Designing a minibinder against a HigA family addiction module antidote protein

Target sequence: MAAMTARHETIKPAHPGEHLREDYIPALKRAGVTLSGLARNLRTSRNNLNLILDARRGVSPEMAVKLAAVFPHTTPEFWANMQSNHDLWLARKTVDTSGITAVAVGQQAV

Starting binder sequence: SPPLKQFRQFLENAKSEERVLQFIENYLDGGMGEPSELLEVLEDFVRENPQYRDEALQVFREKAAEVAQ

Co-folded model of the target and the binder:
Amino acid sequence: MAAMTARHETIKPAHPGEHLREDYIPALKRAGVTLSGLARNLRTSRNNLNLILDARRGVSPEMAVKLAAVFPHTTPEFWANMQSNHDLWLARKTVDTSGITAVAVGQQAV
Amino acid sequence: SPPLKQFRQFLENAKSEERVLQFIENYLDGGMGEPSELLEVLEDFVRENPQYRDEALQVFREKAAEVAQ
């Protein structure tokens, strides 16, 4: 139990920009789609796209909707959830919660 | 279906167990196909890649149960 749980909880969630760079961009390039063309289709700057591909900028909900429109076999939830899972994983590793006091709500059926 | 064909292709091209497990979780989380259909693809994949079988099927079962809630 513990080993299986620990393995799943420690799976590093992919950053959605990393997934886009590694798993979609090669196929787009083979089809003759440039990064500038993709940025234009996404209604974003080439610089913003590069930051996303480098996992230096997140995929916003707006961008998740746009990515699902460009890649219609995906859903906005696919992109947005991947970003959220990555952000939460990172926050769990980096945010100091010492000194935060738990509040008991809903005790005794509220 | 196109999401299932994509899932199969990404699994077959994965270079590590970590990538295989990420694809399983991301596809279930993202609603990228019915779980039963995703499982059929995964079972074919692990038949040909038995090194991944135990961990991939365990992750699938746990994540699918989580999503079904």
């Amino acid at each position: 139990m513990a080993a299986m749980t620990a393995r799943h909880e420690t799976i590093k969630p992919a950053h959605p920009g990393e997934h886009l760079r590694e798993d979609y961009i090669p196929a787009l390039k083979r089809a003759g789609v440039t990064l500038s063309g993709l940025a234009r289709n996404l209604r974003t700057s080439r610089n913003n796209l590069n930051l996303i591909l480098d996992a230096r900028r997140g995929v916003s909900p707006e961008m998740a909707v746009k990515l699902a429109a460009v890649f219609p076999h995906t859903t906005p939830e696919f992109w947005a959830n991947m970003q959220s899972n990555h952000d939460l994983w990172l926050a769990r590793k980096t945010v100091d919660t010492s000194g935060i006091t738990a509040v008991a709500v809903g005790q005794q059926a509220v | 279906s196109p999401p299932l064909k994509q899932f199969r292709q990404f699994l077959e091209n994965a270079k590590s167990e970590e990538r295989v497990l990420q694809f399983i979780e991301n596809y279930l989380d993202g609603g990228m196909g019915e779980p039963s259909e995703l499982l059929e693809v995964l079972e074919d994949f692990v038949r040909e890649n038995p090194q991944y079988r135990d961990e991939a099927l365990q992750v699938f079962r746990e994540k699918a149960a989580e999503v079904a809630q």

The structures and binding outcomes described here come from computational prediction, and none has been measured.

1. Is the F23I edit, in binder helix 2, predicted to weaken or strengthen association with the target? Result: It weakens it. In the starting design, the binder's Phe23 lies against His19 and Asp23 of the target. With isoleucine there, the binder cannot be placed reliably. A flat aromatic ring may cover this patch in a way that a shorter, branched side chain cannot. The starting design remains the running best.

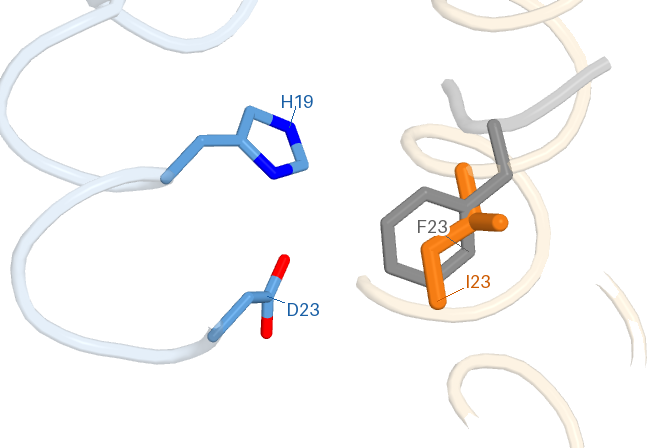
The F23I edit beside target His19 and Asp23, with the old side chain in gray, the new one in orange and target residues in blue. These views use one predicted model apiece and draw its polar contacts as dashes; a bond that most other predictions lack is treated as absent in the text.

2. Does E17N, in helix 2, reduce the binder's predicted affinity? Result: No, it leaves it about as it is. The binder's Glu17 forms a salt bridge with target Arg7, whereas the shorter, neutral asparagine finds no lasting partner. This particular charge pair seems to contribute little. The edit is not kept.

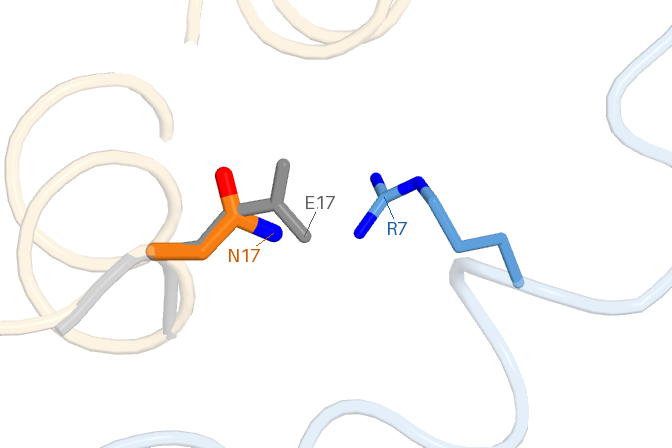
The E17N edit, shown with target Arg7.

3. Is the M32Y candidate expected to bind better than, worse than or the same as the running best? Result: Worse. From a binder loop, Met32 rests against target Thr74 and Phe78, and with tyrosine the modelled complex becomes uncertain. Flexible methionine probably adapts to a space that a rigid ring with a polar tip fits poorly. Met32 stays.

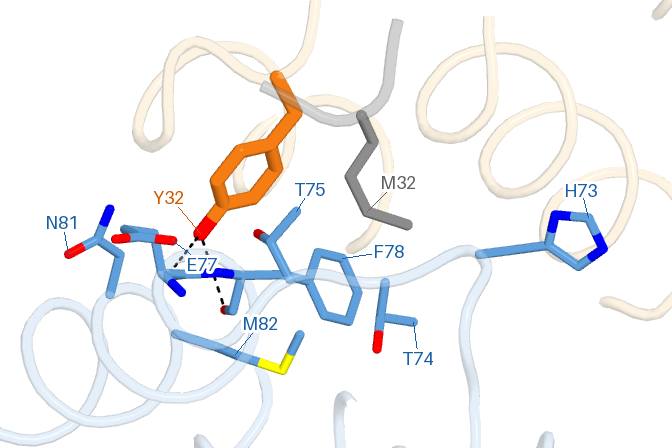
The M32Y edit among target residues including Thr74, Thr75 and Phe78.

4. Rank the candidate carrying Q6A and F10L, both in helix 1, against the running best: which is predicted to bind more strongly? Result: Neither; they look equivalent. The binder's Gln6 touches and hydrogen bonds to target Tyr24, while Ala6 meets target His73 instead. Binder Phe10 covers target His19, Asp23 and Tyr24, of which Leu10 retains only Asp23. The lost contacts appear dispensable, although one edit could be offsetting the other. Neither is carried forward.

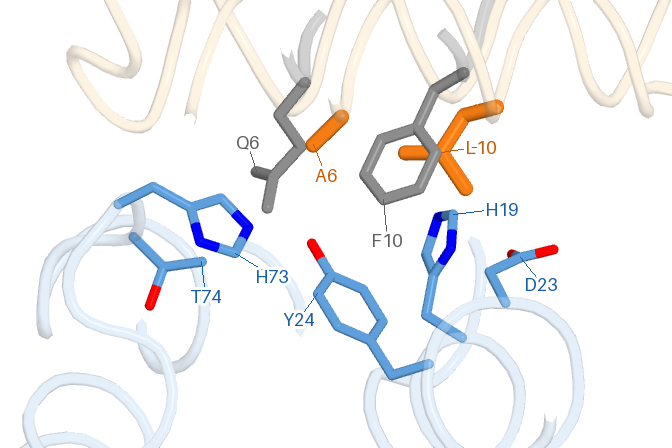
The Q6A and F10L edits with target His19, Asp23, Tyr24 and His73.

5. Is the Q58N candidate, edited in helix 4, predicted to bind worse than the running best? Result: No, it is equivalent. The binder's Gln58 only grazes target Met4, and asparagine, a carbon shorter, makes no consistent contact. There seems to be little to lose here at this stage, and Gln58 stays.

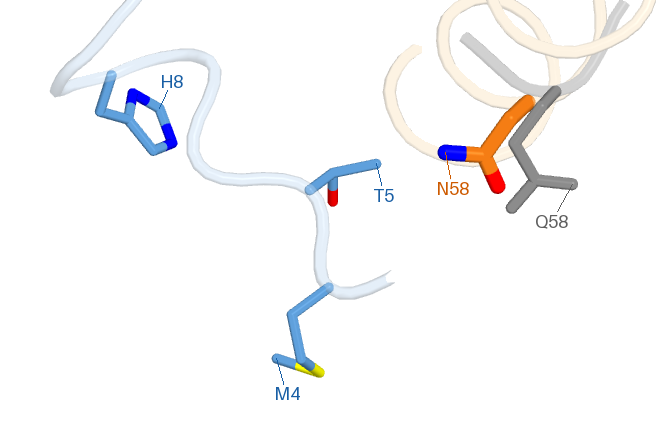
The Q58N edit with target Met4, Thr5 and His8.

6. What does E17K do to predicted binding? Result: Nothing notable; it holds steady. Reversing the charge at binder position 17 removes its salt bridge to target Arg7, and the lysine settles on no other partner. The binder's Glu55 also loses its bridge to that arginine. Pairing with Arg7 thus appears to matter little in the starting design, which remains the running best.

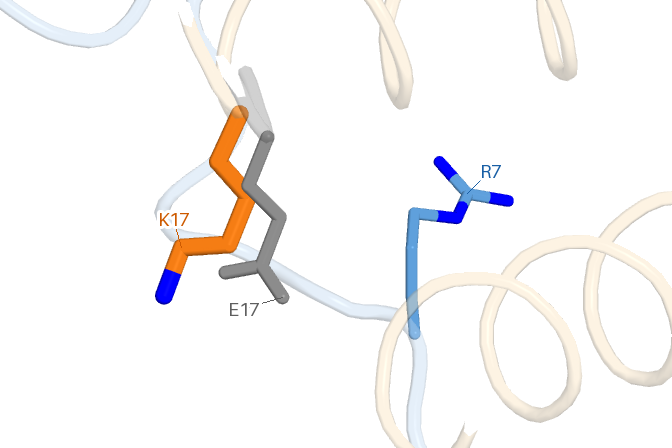
The E17K edit, shown with target Arg7.

7. Does N26D, in helix 2, weaken or strengthen the modelled association? Result: It does neither. The binder's Asn26 sits against target Phe78 and Met82. Aspartate, nearly identical in shape, keeps that packing and adds a hydrogen bond to target His19. The cost of drawing a charge out of water may cancel the value of the new bond. The edit is set aside.

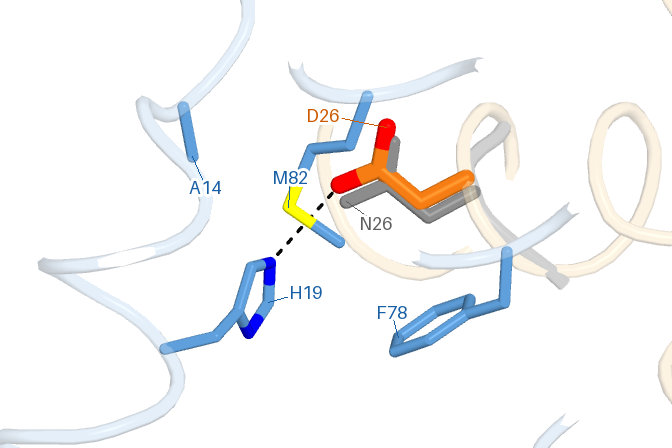
The N26D edit with target Ala14, His19, Phe78 and Met82.

8. Do N26D and G30E together reduce the binder's predicted affinity? Result: Yes, they reduce it. In the running best, Asn26 meets target Phe78 and Met82, and the backbone of binder Gly30, further along helix 2, hydrogen bonds to target Thr75. The candidate has no dependable bound arrangement. Since N26D alone is neutral, G30E is the likely cause: glycine may allow a close approach that a long, charged side chain obstructs. Both edits are dropped.

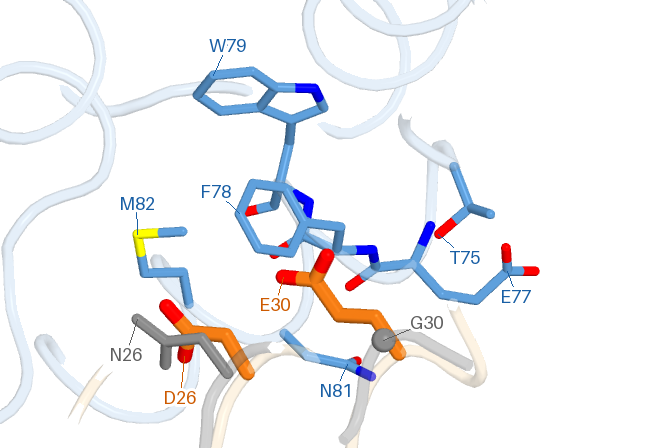
The N26D and G30E candidate laid onto the earlier design's pose, with target residues including Thr75, Glu77, Phe78 and Met82.

9. Is the F10D candidate better than, worse than or the same as the running best in predicted binding? Result: Better. The binder gives up the packing of Phe10 against target His19, Asp23 and Tyr24, and its new Asp10 lies near the like charge of target Asp23. These local changes do not explain the gain. Elsewhere, binder Gln6 moves its hydrogen bond from target Tyr24 to His73 and packs there too, while binder Leu21 reaches target Arg7, so the binder may settle a little differently. F10D joins the running best.

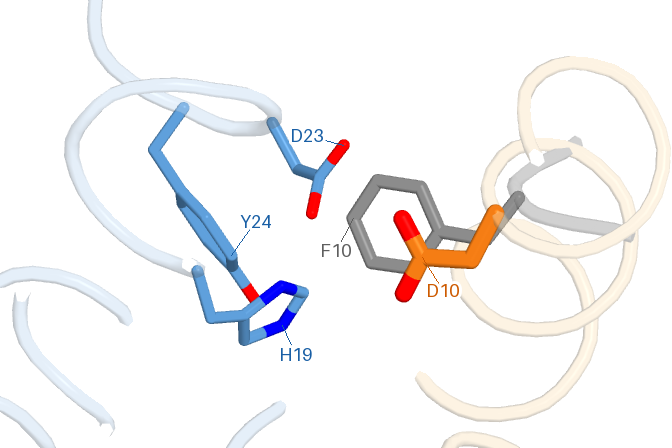
The F10D edit with target His19, Asp23 and Tyr24.

10. Rank the candidate with Q6L in helix 1 and E55D in helix 4 against the running best: which is expected to bind more strongly? Result: The candidate appears far stronger. Binder Leu6 still leans on target His73, but lacks the glutamine's hydrogen bond to it and its contact with target Tyr24. Binder Glu55 by now merely packs against target Arg7, whereas the shorter Asp55 also forms a salt bridge. The binder's Glu25, Gln58 and Glu62 gain contacts with target Ile11, Arg7 and Ala6, respectively, while its Pro3 leaves target His73 and its Leu21 leaves Arg7. Helix 4 may be better seated, but neither edit can be credited alone. Both are carried forward.

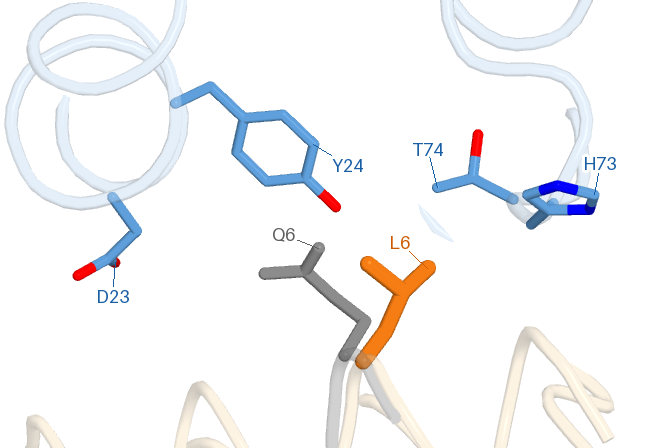
The Q6L edit with target Asp23, Tyr24, His73 and Thr74.

11. Is the candidate with F23N and E25Q, both in helix 2, predicted to bind worse than the running best? Result: Yes, far worse. Binder Phe23 rests on target His19, which asparagine hardly reaches. Binder Glu25 lies against target His8 and Ile11; glutamine keeps His8 and hydrogen bonds to its backbone, but loses Ile11. Given the outcome of F23I, the missing ring is a plausible cause, though the edits are not separated here. Neither is kept.

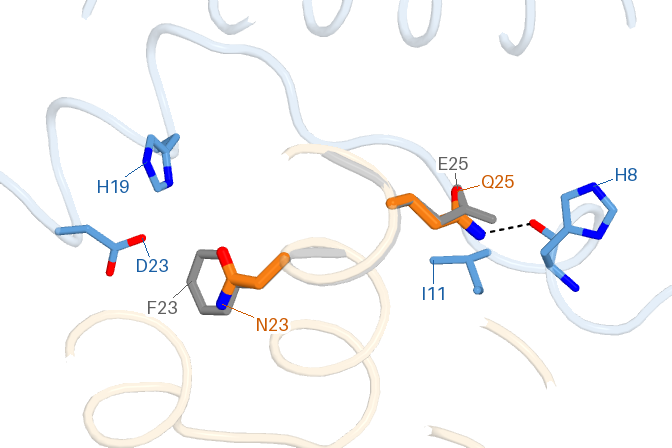
The F23N and E25Q edits with target His8, Ile11, His19 and Asp23.

12. What does F23M do to computed binding? Result: It weakens it greatly. Replacing the binder ring that lies on target His19 leaves no trustworthy placement of the complex. Methionine, like isoleucine, is hydrophobic, so this site seems to need the shape or aromatic character of phenylalanine as well. Phe23 stays.

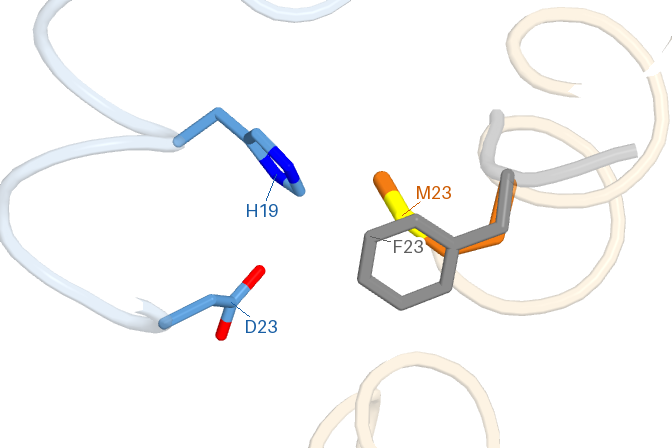
The F23M edit with target His19 and Asp23.

13. Does L21F, in helix 2, weaken or strengthen the predicted association? Result: It weakens it greatly. The binder's Leu21 touches target Ile11, and phenylalanine reaches both Ile11 and Arg7. However, binder Glu25, Gln58 and Val59 lose their respective contacts with target Ile11, Arg7 and His8. The larger ring may wedge this stretch of the target away from its other partners. Leu21 is retained.

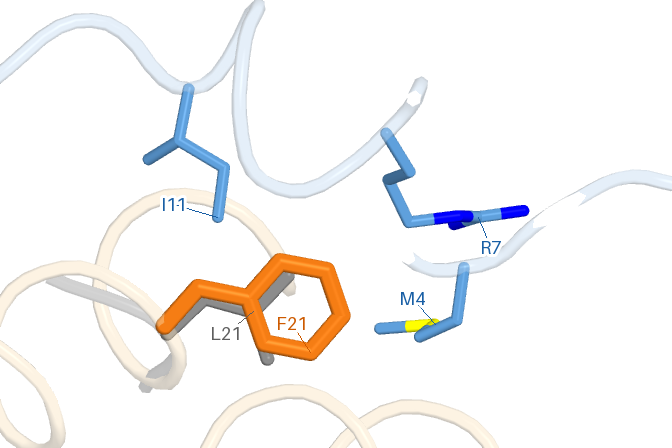
The L21F edit with target Met4, Arg7 and Ile11.

14. Does V59M, in helix 4, reduce the binder's expected affinity? Result: Yes, it reduces it. Binder Val59 nestles among target Arg7, His8 and Ile11, while methionine meets only His8. Binder Glu25 also parts from target His8 and Ile11, and binder Gln58 from target Arg7. Compact valine probably allows a closer fit than the longer chain does, and it stays.

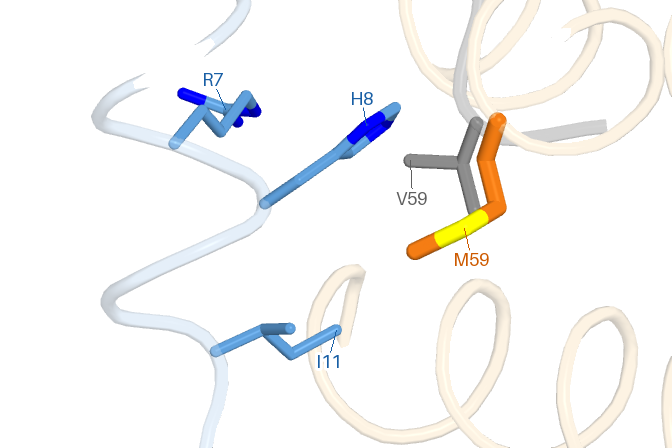
The V59M edit with target Arg7, His8 and Ile11.

15. Is the N26A candidate predicted to bind better than, worse than or the same as the running best? Result: Better. Binder Asn26 contacts target Phe78 and Met82, and alanine keeps only Phe78, so added contact is not the explanation. Alanine favors a helix and puts no polar group against this nonpolar patch. Either property could explain its advantage, and would fit the lack of gain from aspartate earlier. N26A joins the running best.

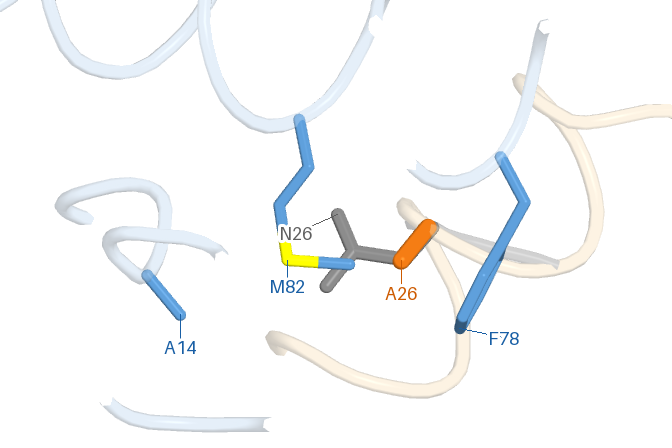
The N26A edit with target Ala14, Phe78 and Met82.

16. Rank Q58F against the running best: which is modelled to bind more strongly? Result: The running best does. The binder's Gln58 now lies along target Arg7, whereas phenylalanine contacts target Met4 and Thr5 instead. Binder Glu25 loses target His8 and Ile11, and binder Val59 loses Arg7. The ring seems to find new partners at the expense of a more useful arrangement, so the edit is dropped.

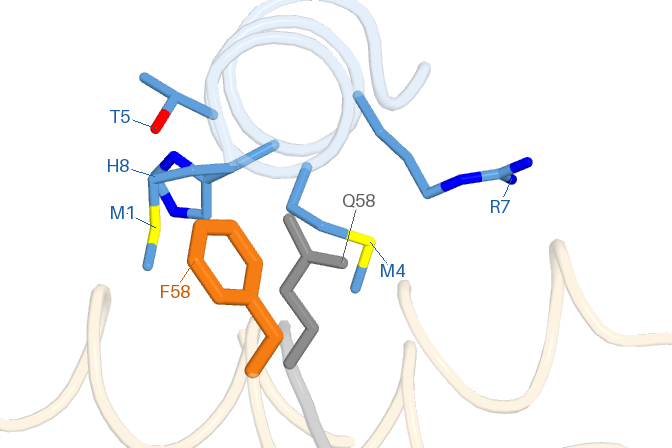
The Q58F edit with target Met4, Thr5, Arg7 and His8.

17. Is the Q22E candidate, edited in helix 2, expected to bind worse than the running best? Result: Yes, far worse. Binder Gln22 hydrogen bonds to the backbone of target Lys12 and touches Ala14. With glutamate, no convincing bound structure emerges. The glutamine amide can donate a hydrogen bond to a backbone carbonyl, which the similarly sized carboxylate cannot, so the edit probably breaks that bond and strands a charge. Gln22 stays.

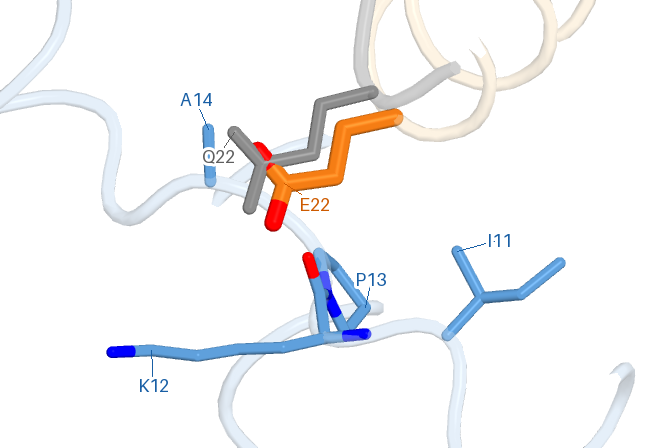
The Q22E edit with target Ile11, Lys12, Pro13 and Ala14.

18. What does D55S do to predicted binding? Result: It weakens it. Binder Asp55 packs against target Arg7 and forms a salt bridge with it, while small, neutral serine has no stable contact. Binder Glu25 and Val59 also lose target His8, and binder Glu62 loses target Ala6. Aspartate may help hold this target segment in place, although the Glu55 bridge appears dispensable in the starting design. The edit is not kept.

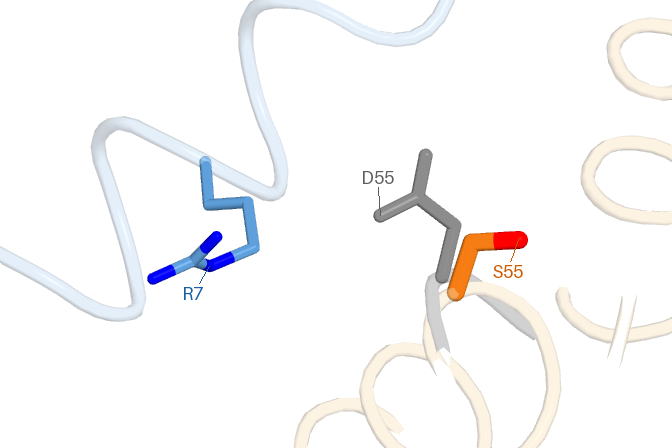
The D55S edit, shown with target Arg7.

The best design overall is candidate 15, which carries Q6L, F10D, N26A and E55D. Its interface is modelled with confidence, and it is predicted to bind far better than the starting design.

Final binder sequence: SPPLKLFRQDLENAKSEERVLQFIEAYLDGGMGEPSELLEVLEDFVRENPQYRDDALQVFREKAAEVAQ

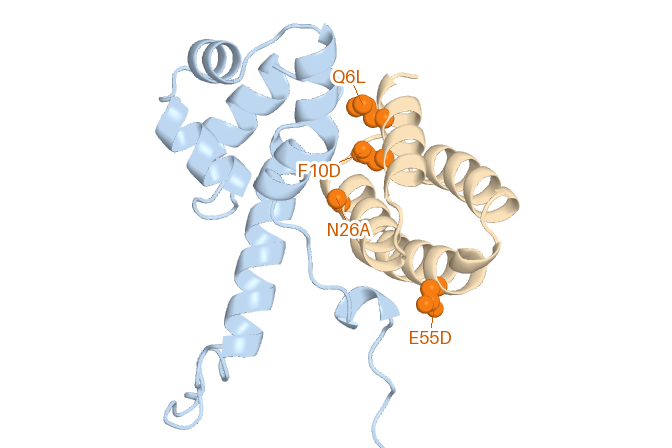
The whole final complex, with the target in pale blue, the binder in pale orange and side chains that differ from the start as orange spheres.

Against this target, the predictions favor an interface built around binder helix 2. They call for an amide at position 22 to meet the backbone of target Lys12, phenylalanine at 23 against target His19, and small, nonpolar alanine at 26 beside target Phe78. Glycine appears to suit binder position 30, near target Thr75, and flexible methionine suits loop position 32.

The predictions also favor a close fit around target Arg7, His8 and Ile11, supplied by the binder's modestly sized Leu21 and Val59, acidic Asp55 and polar Gln58, with support from Glu25 and Glu62. In binder helix 1 they prefer aspartate to phenylalanine at 10, for unclear reasons, and support Leu6 only as tested together with Asp55. The salt bridge from binder Glu17 looks optional, at least in the starting design.

The binder changes that the predictions disfavor are loss of the ring at 23, a negative charge at 22 or probably 30, tyrosine at 32, and added bulk at 21, 58 or 59, where a larger side chain costs neighboring residues their contacts with the target.